The target is Protein PufQ from Rhodovulum sulfidophilum: MTDQTSDVHMVRGHRPPKAEFMVYFTIIFIAALPLAFIASFLAMVRQGDLKTKGPIARAWSQARIITPMIFSA

The starting antibody Fv, numbered sequentially along its heavy (H:) and light (L:) chains, with target residues left unprefixed: VH: QVQLVQSGAEVKKPGASVKVSCKAFGYTFTLNISHWVRQAPGQGLEWVGWIFSGKGRTNYAQKFQGRVTMTRDTSISTAYMELSRLRSDDTAVYYCARNPVFWLQADIWGQGTMVTVSS VL: DIQMTQSPSSVSASVGDRVTIACRASESEDGYLNWYQQRPGKAPQLLIYADDILQSGVPSRFSGSGSGTDFTLTINSLQPEDFATYYCQQIGSSQWTFGGGTKLEIK

Predicted complex (target, then binder):
Amino acid sequence: MTDQTSDVHMVRGHRPPKAEFMVYFTIIFIAALPLAFIASFLAMVRQGDLKTKGPIARAWSQARIITPMIFSA
Amino acid sequence: QVQLVQSGAEVKKPGASVKVSCKAFGYTFTLNISHWVRQAPGQGLEWVGWIFSGKGRTNYAQKFQGRVTMTRDTSISTAYMELSRLRSDDTAVYYCARNPVFWLQADIWGQGTMVTVSS
Amino acid sequence: DIQMTQSPSSVSASVGDRVTIACRASESEDGYLNWYQQRPGKAPQLLIYADDILQSGVPSRFSGSGSGTDFTLTINSLQPEDFATYYCQQIGSSQWTFGGGTKLEIK
């Protein structure tokens, strides 16, 4: 038993759960895209500022703000 | 109807603590952030912090770190802000606001709670 | 440590005027900016969120613009009910700092 246990790299479950964080980030990012596209389109059409945040940047910002609220605390 | 009702005005002495409550009606409390903002008489708005009502995660303005504690009770849909070691310059109206976690907008505000710190 | 500089601190204008209020962040958190209106004796009310999205029920004469560190609120065709103080707030990953406010007075 002990020799085969020593050949298995004992993984301590203390590493940060980066995969779970990225899953939440990705879900929020995808959920934010529909409104982000509408908002970017309206900004481009209605305002003289055609260089406002694009839809990907809007959704990215939303995911960056929200994910730590839900996951990391 | 969607609304936030805060606890009543408080008068405190320097060095004491105050705990302001904010009861939510008409929305899913656990999917929202309780956003705390204060305003000294004749002054602008100042961010105090937020608490995510679902998991109880908090974020405090650096100015209040170590003096403020935010909690909530999901069974009665109520958020709390406690400020300790009060000073005269903590005299202000303290507002709570609802911020839906997904939309990042403080769309519903409480009526405000006046906290007066005087000797 | 983020500072929000809001200008002007006050402005006096007539009904029908166009008013522009500026807000500058000392650094970007790649977040969002919200604008609020506060009438005397009342709680603040949200006008614009996520830089340029108009809150439901807010008149279309209000608009937001900008990105990064420089943002503006514009009121086209000022109305008597627009007499209020306006605040910006950066919604970032760490701090949600308010600007100092702009008091709009009607001549």
């Amino acid at each position: 038993m002990t020799d085969q246990t020593s050949d298995v790299h004992m993984v301590r479950g203390h590493r940060p759960p980066k995969a779970e964080f990225m899953v939440y980030f990705t879900i929020i990012f995808i959920a934010a895209l529909p409104l982000a596209f509408i908002a970017s389109f309206l900004a481009m059409v209605r305002q003289g500022d055609l260089k406002t945040k694009g839809p990907i940047a809007r959704a990215w910002s939303q995911a960056r703000i929200i994910t730590p609220m839900i996951f990391s605390a | 109807q969607v609304q936030l009702v805060q606890s009543g005005a408080e008068v405190k002495k320097p060095g004491a603590s105050v705990k302001v409550s904010c009861k939510a009606f008409g929305y899913t409390f656990t999917l929202n952030i309780s956003h705390w903002v204060r305003q000294a008489p004749g002054q602008g708005l100042e961010w105090v912090g937020w608490i995510f009502s679902g998991k109880g995660r908090t974020n405090y303005a650096q100015k209040f770190q170590g003096r403020v504690t935010m909690t909530r009770d999901t069974s009665i849909s109520t958020a709390y802000m406690e400020l300790s070691r009060l000073r005269s310059d903590d005299t202000a109206v303290y507002y709570c606001a609802r911020n839906p976690v997904f939309w990042l907008q403080a769309d519903i505000w409480g009526q405000g709670t006046m906290v007066t710190v005087s000797s | 440590d983020i500072q929000m500089t809001q200008s002007p601190s006050s402005v006096s204008a007539s009904v029908g005027d166009r008013v522009t209020i500026a807000c500058r962040a000392s650094e970007s958190e790649d977040g969002y900016l919200n604008w609020y209106q506060q009438r005397p004796g009342k709680a603040p009310q949200l006008l614009i969120y996520a830089d340029d999205i108009l809150q439901s029920g807010v008149p279309s004469r209000f608009s937001g613009s900008g990105s990064g560190t420089d943002f503006t609120l514009t009121i086209n065709s000022l109305q008597p009910e627009d007499f209020a103080t306006y605040y910006c707030q950066q919604i970032g990953s760490s701090q949600w700092t308010f600007g100092g406010g702009t008091k709009l007075e009607i001549k």

All structures and binding outcomes here are computed predictions, with no measurements behind them.

Q: What does H:F102Y do in CDR-H3?

A: It is expected to hurt, so the starting design stays. The phenylalanine rests against helical I28 and A31, and its backbone hydrogen-bonds to Q62. With tyrosine, the pose shifts and the residue only grazes I66. The added hydroxyl probably suits this nonpolar patch poorly.

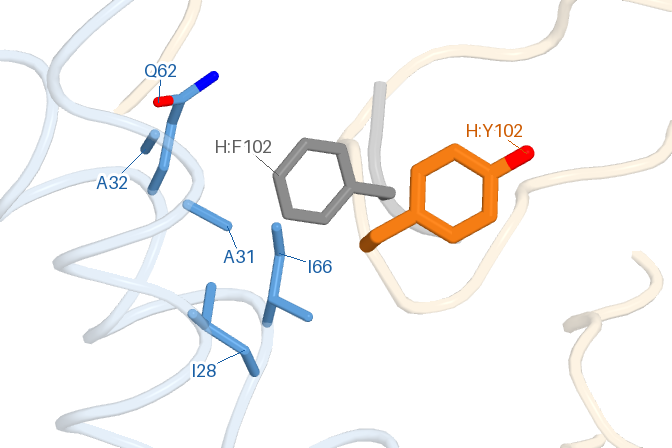
H:F102Y near I28, A31, Q62 and I66, with the old side chain gray, the new one orange and target residues blue. Here and below, any dashes link polar atoms that lie close in one sampled model; the text goes by what most predictions agree on, which may be fewer bonds.

Q: How does H:L104I fare in the same loop?

A: No real change is expected, and leucine stays. Both isomers sit against Q62, I65 and I66, suggesting that this patch accepts either branching pattern.

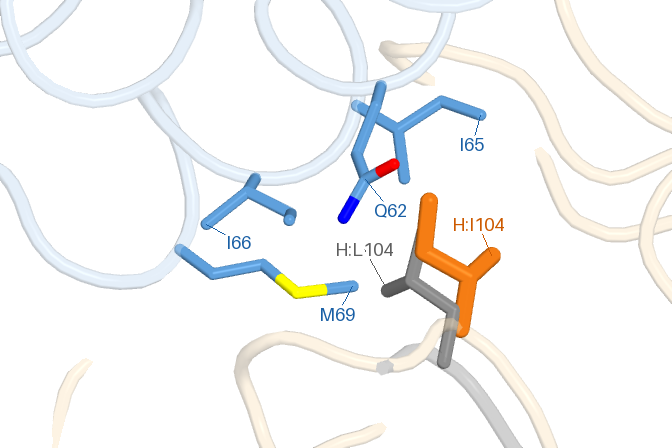
H:L104I with Q62, I65, I66 and M69.

Q: What about L:Y32E in CDR-L1?

A: This edit is expected to be neutral and is set aside. Tyrosine lies along R58, S61 and Q62 and hydrogen-bonds to the R58 backbone. Glutamate instead bonds to Q62 and touches I65, while H:F102 and H:L104 lose Q62. The gains and losses may cancel.

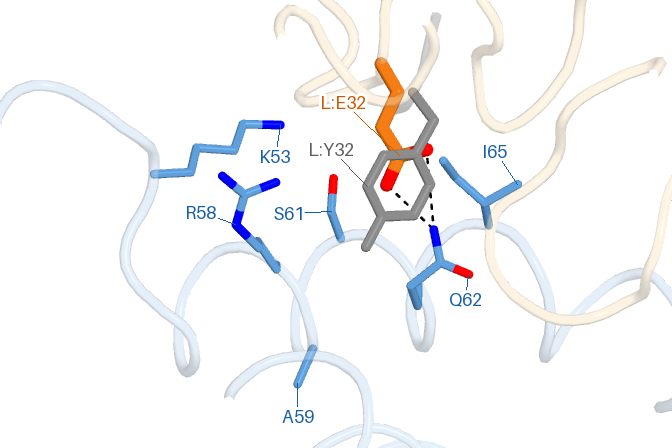
L:Y32E with R58, S61, Q62 and I65.

Q: What comes of H:P100S/H:W103T/L:I91V/L:S94R?

A: Together they are expected to help, making this the best design so far. The tryptophan's contact with L35 goes, but the backbones of H:T103 and H:V101 now hydrogen-bond to Q62. L:V91 keeps the contact with I65, and L:R94 has no steady partner. Removing a rigid proline and a bulky ring may let CDR-H3 settle against the helix, though no edit is tested alone.

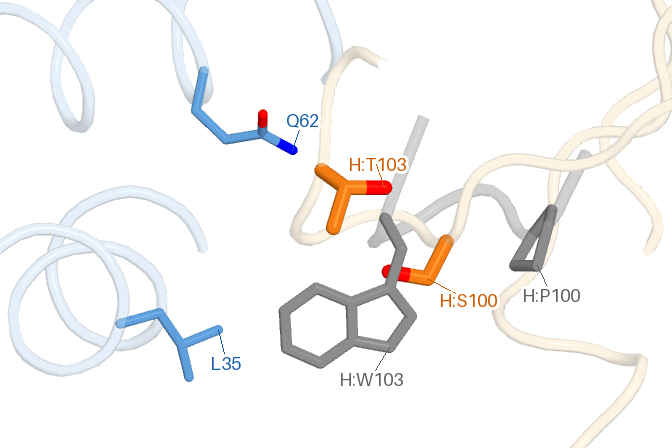
H:W103T/H:P100S with L35 and Q62.

Q: How does H:I33F/H:A106L/L:Y32E/L:G92D compare with that design?

A: It is expected to help, and all four edits carry forward. In CDR-H1, isoleucine reaches only M69, whereas phenylalanine spans the hydrophobic I66, M69 and I70. The other edited residues touch the target faintly at most. Elsewhere, L:S93 gains P68 and L:W96 regains M69. Broader nonpolar coverage is a plausible reason, but the credit belongs to the group.

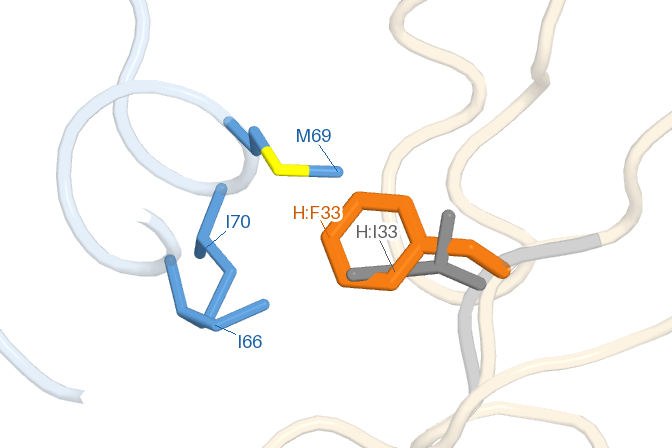
H:I33F with I66, M69 and I70.

Q: What follows from H:V101I/L:E29I/L:E32L/L:Q55A?

A: Predicted binding stays about level, so the candidate is dropped. H:I101 keeps the backbone bond to Q62 while trading I66 for I70, L:L32 picks up I65, and L:I29 finds no lasting contact. L:A55 still bonds to R46 through its backbone, which needs no glutamine side chain.

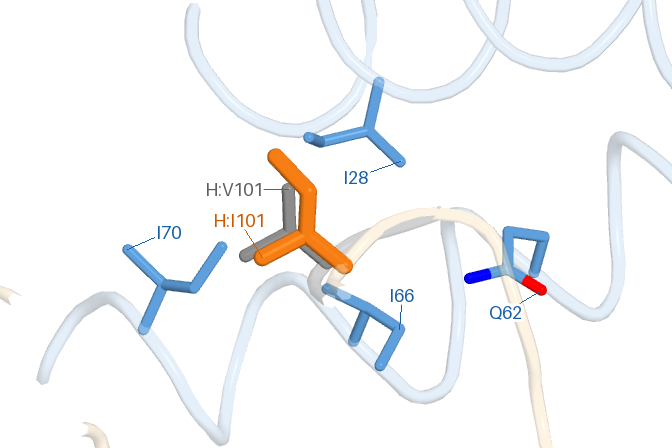
H:V101I with I28, Q62, I66 and I70.

Q: And H:Q105Y/L:E29V/L:Q55A?

A: These edits are expected to help and join the best design so far. The contacts explain little: H:105 and L:29 have no steady target partner before or after, and L:55 keeps its backbone bond to R46. The visible gain is next to L:V29, where L:D30 forms a salt bridge with R64.

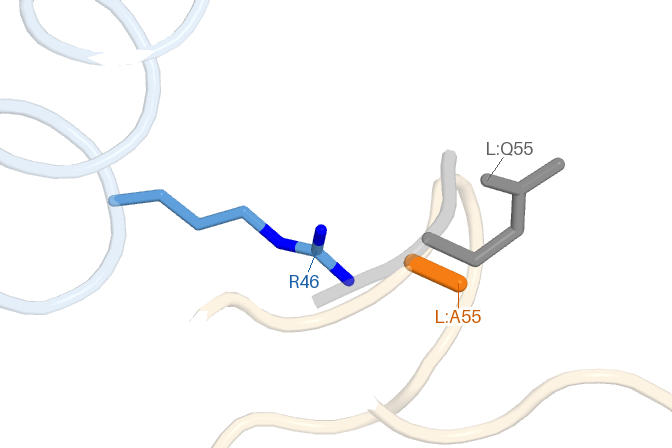
L:Q55A with R46.

Q: What happens with H:F52I/H:S100Y/H:F102I/L:G31W?

A: The set is expected to hurt and is discarded. In CDR-H2, the H:F52 ring leans on I70, which isoleucine only brushes. H:F33 also loses I66 and I70, and H:K55 loses its hydrogen bond to Y24. H:I102 retains A31 and L35, while the two new aromatics add little contact. Thinner coverage around I70 may be the cost.

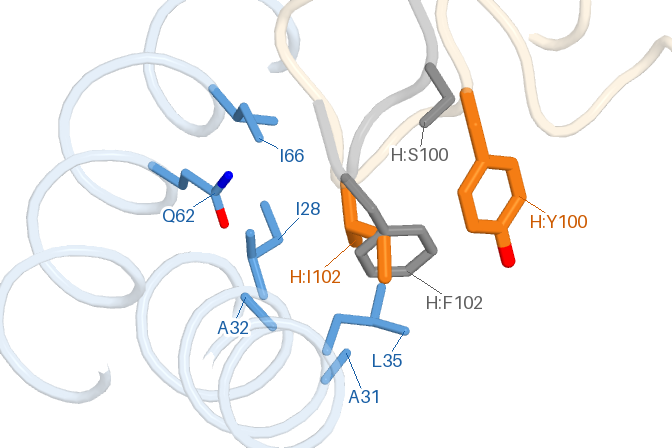
H:F102I/H:S100Y with A31, L35, Q62 and I66.

Q: What does H:V101Y do on its own?

A: It is expected to hurt, so valine stays. Valine fits against I66 and I70 with its backbone bonded to Q62. Tyrosine loses that bond and merely skims both isoleucines, while H:F33 loses I66 and H:F102 loses A31. The ring is probably too bulky here.

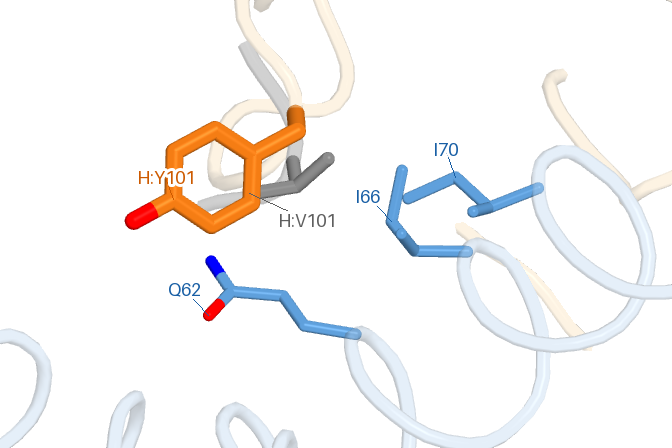
H:V101Y with Q62, I66 and I70.

Q: How does H:T103W/L:I53E/L:A55Q fare?

A: This candidate is expected to hurt greatly and is not kept. Restoring tryptophan and glutamine comes with the loss of their positions' backbone bonds to Q62 and R46, respectively, and H:F33 slips off I66 and I70. L:E53 swaps packing against K51 and R58 for contact with A39 and a salt bridge to R58, which does not rescue the set. Bulk at H:103 may displace the loop, though the three effects cannot be separated.

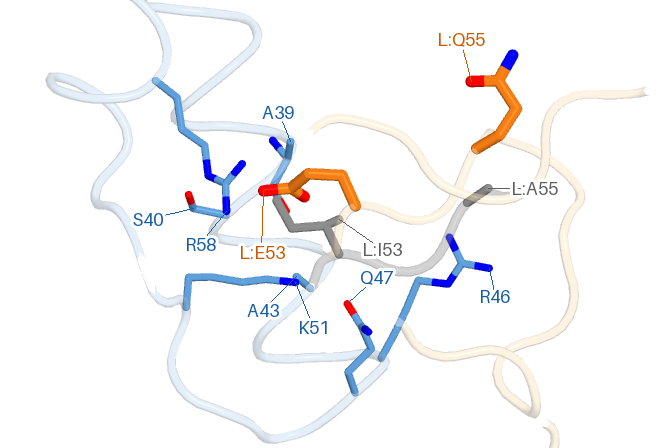
L:I53E/L:A55Q with A39, R46, K51 and R58.

Q: What about H:F33I/H:G54L/L:S93G?

A: Little difference is expected, and the best design so far stands. H:I33 reaches only M69, L:G93 gives up P68, and H:L54 has no stable contact. New contacts elsewhere, including L:V91 with I65, may compensate. The result cautions against crediting the earlier gain to H:F33 alone.

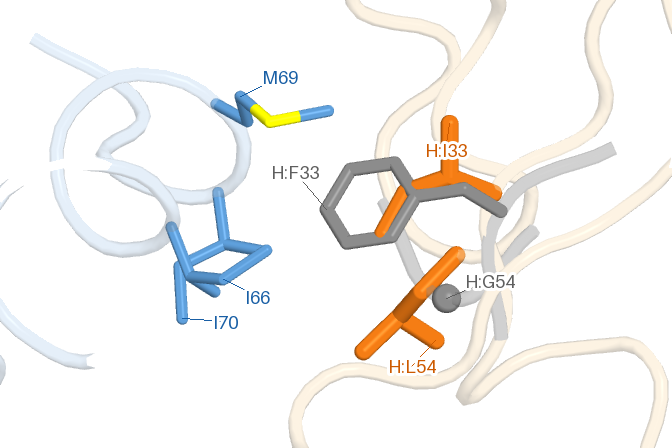
H:F33I/H:G54L with I66, M69 and I70.

Q: What does L:S93G do alone?

A: It is expected neither to help nor to hurt, so serine remains. This CDR-L3 position loses P68, while H:R57 gains contacts with I70. The serine's contact appears dispensable.

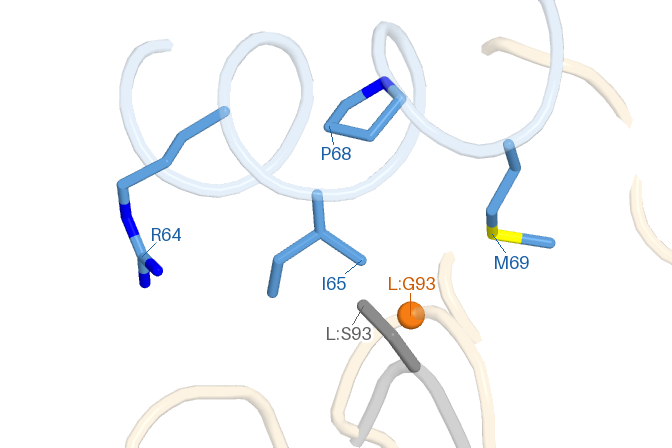
L:S93G with R64, I65, P68 and M69.

Q: What comes of H:F33M/H:W50F/H:T103Q/L:L54Y?

A: They are expected to hurt, and none is retained. H:M33 misses I70, H:Q103 lacks the backbone bond to Q62, and L:Y54 holds Q47 but lets go of R46. H:F50 still meets M69. Any of these losses could contribute.

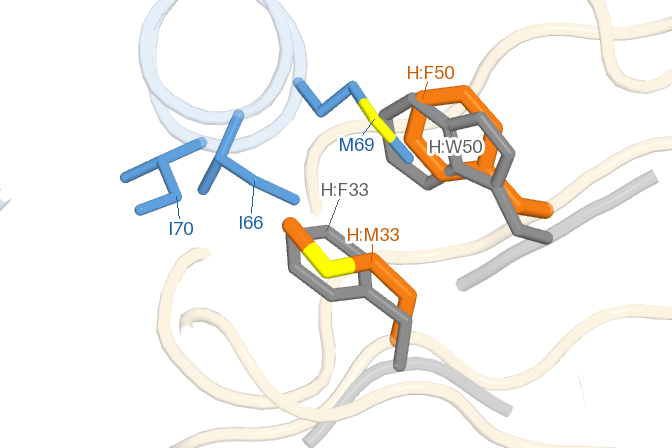
H:F33M/H:W50F with I66, M69 and I70.

Q: How does H:K55L/H:V101T/L:Y49M/L:I53L compare?

A: The combination is expected to hurt and is left behind. Leucine cannot supply the lysine's hydrogen bond to Y24. H:T101 leaves Q62, I66 and I70 for I28, and H:T103 loses Q62 too. L:L53 keeps R58 but not K51, and framework position L:49 loses a faint touch on A39. Threonine is about valine's size, so its polarity may matter, although other edits accompany it.

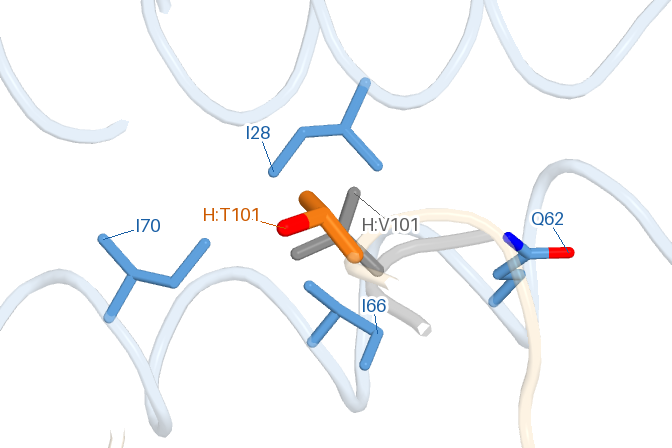
H:V101T with I28, Q62, I66 and I70.

Q: What happens with L:D52K in CDR-L2?

A: It is expected to help slightly and is kept. Aspartate lies against K51 and hydrogen-bonds to T52. Lysine preserves the backbone bond to Q47, bonds to the L50 backbone and stretches along L50 and T52. Its long, amine-tipped chain may fit this target loop a little better.

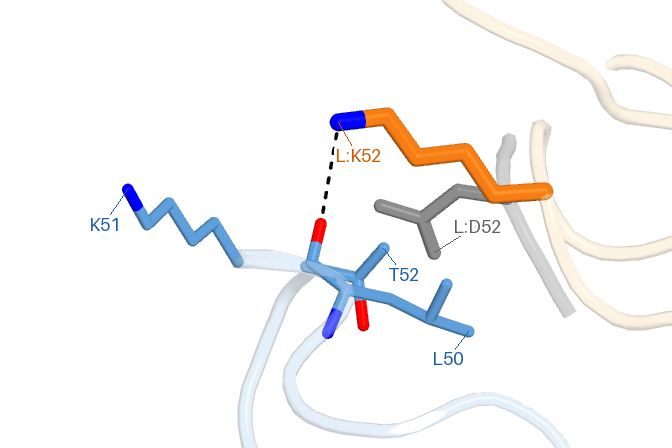
L:D52K with L50, K51 and T52.

That candidate is the best overall, with a confidently modelled interface and far better predicted binding than the start. It carries H:I33F/H:P100S/H:W103T/H:Q105Y/H:A106L and L:E29V/L:Y32E/L:D52K/L:Q55A/L:I91V/L:G92D/L:S94R.

Its sequence is: VH: QVQLVQSGAEVKKPGASVKVSCKAFGYTFTLNFSHWVRQAPGQGLEWVGWIFSGKGRTNYAQKFQGRVTMTRDTSISTAYMELSRLRSDDTAVYYCARNSVFTLYLDIWGQGTMVTVSS VL: DIQMTQSPSSVSASVGDRVTIACRASESVDGELNWYQQRPGKAPQLLIYADKILASGVPSRFSGSGSGTDFTLTINSLQPEDFATYYCQQVDSRQWTFGGGTKLEIK

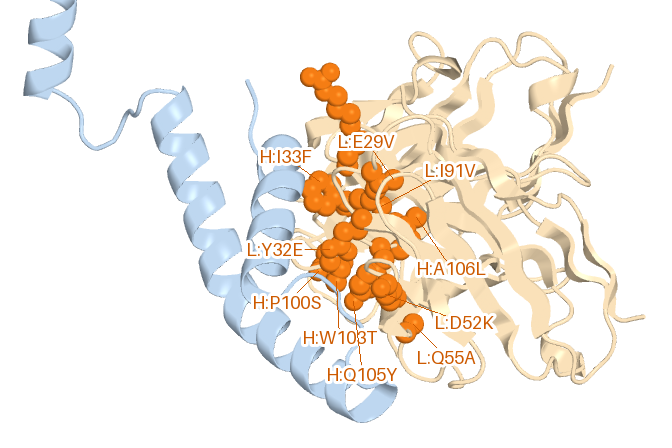
The whole final complex, with the target pale blue, the binder pale orange and side chains that differ from the start as orange spheres.

Against PufQ, the predictions favor hydrophobic coverage of helical I65, I66, M69 and I70. Aromatics at H:33, H:50, H:52 and L:96 provide it alongside aliphatic H:V101 and H:L104, with isoleucine tolerated at H:104 and, amid other edits, at H:33 and H:101. They also favor compact side chains at H:101 and H:103, whose backbones bond to Q62, and a nonpolar H:102 facing A31 and L35. Around this core, H:K55 bonds to Y24, L:D30 pairs with R64, and H:R57 and L:K52 reach the target's backbone.

The predictions argue against tyrosine at H:101 or H:102. Less certainly, because those edits come in groups, they disfavor a polar H:101, a large H:103 and loss of the ring at H:52.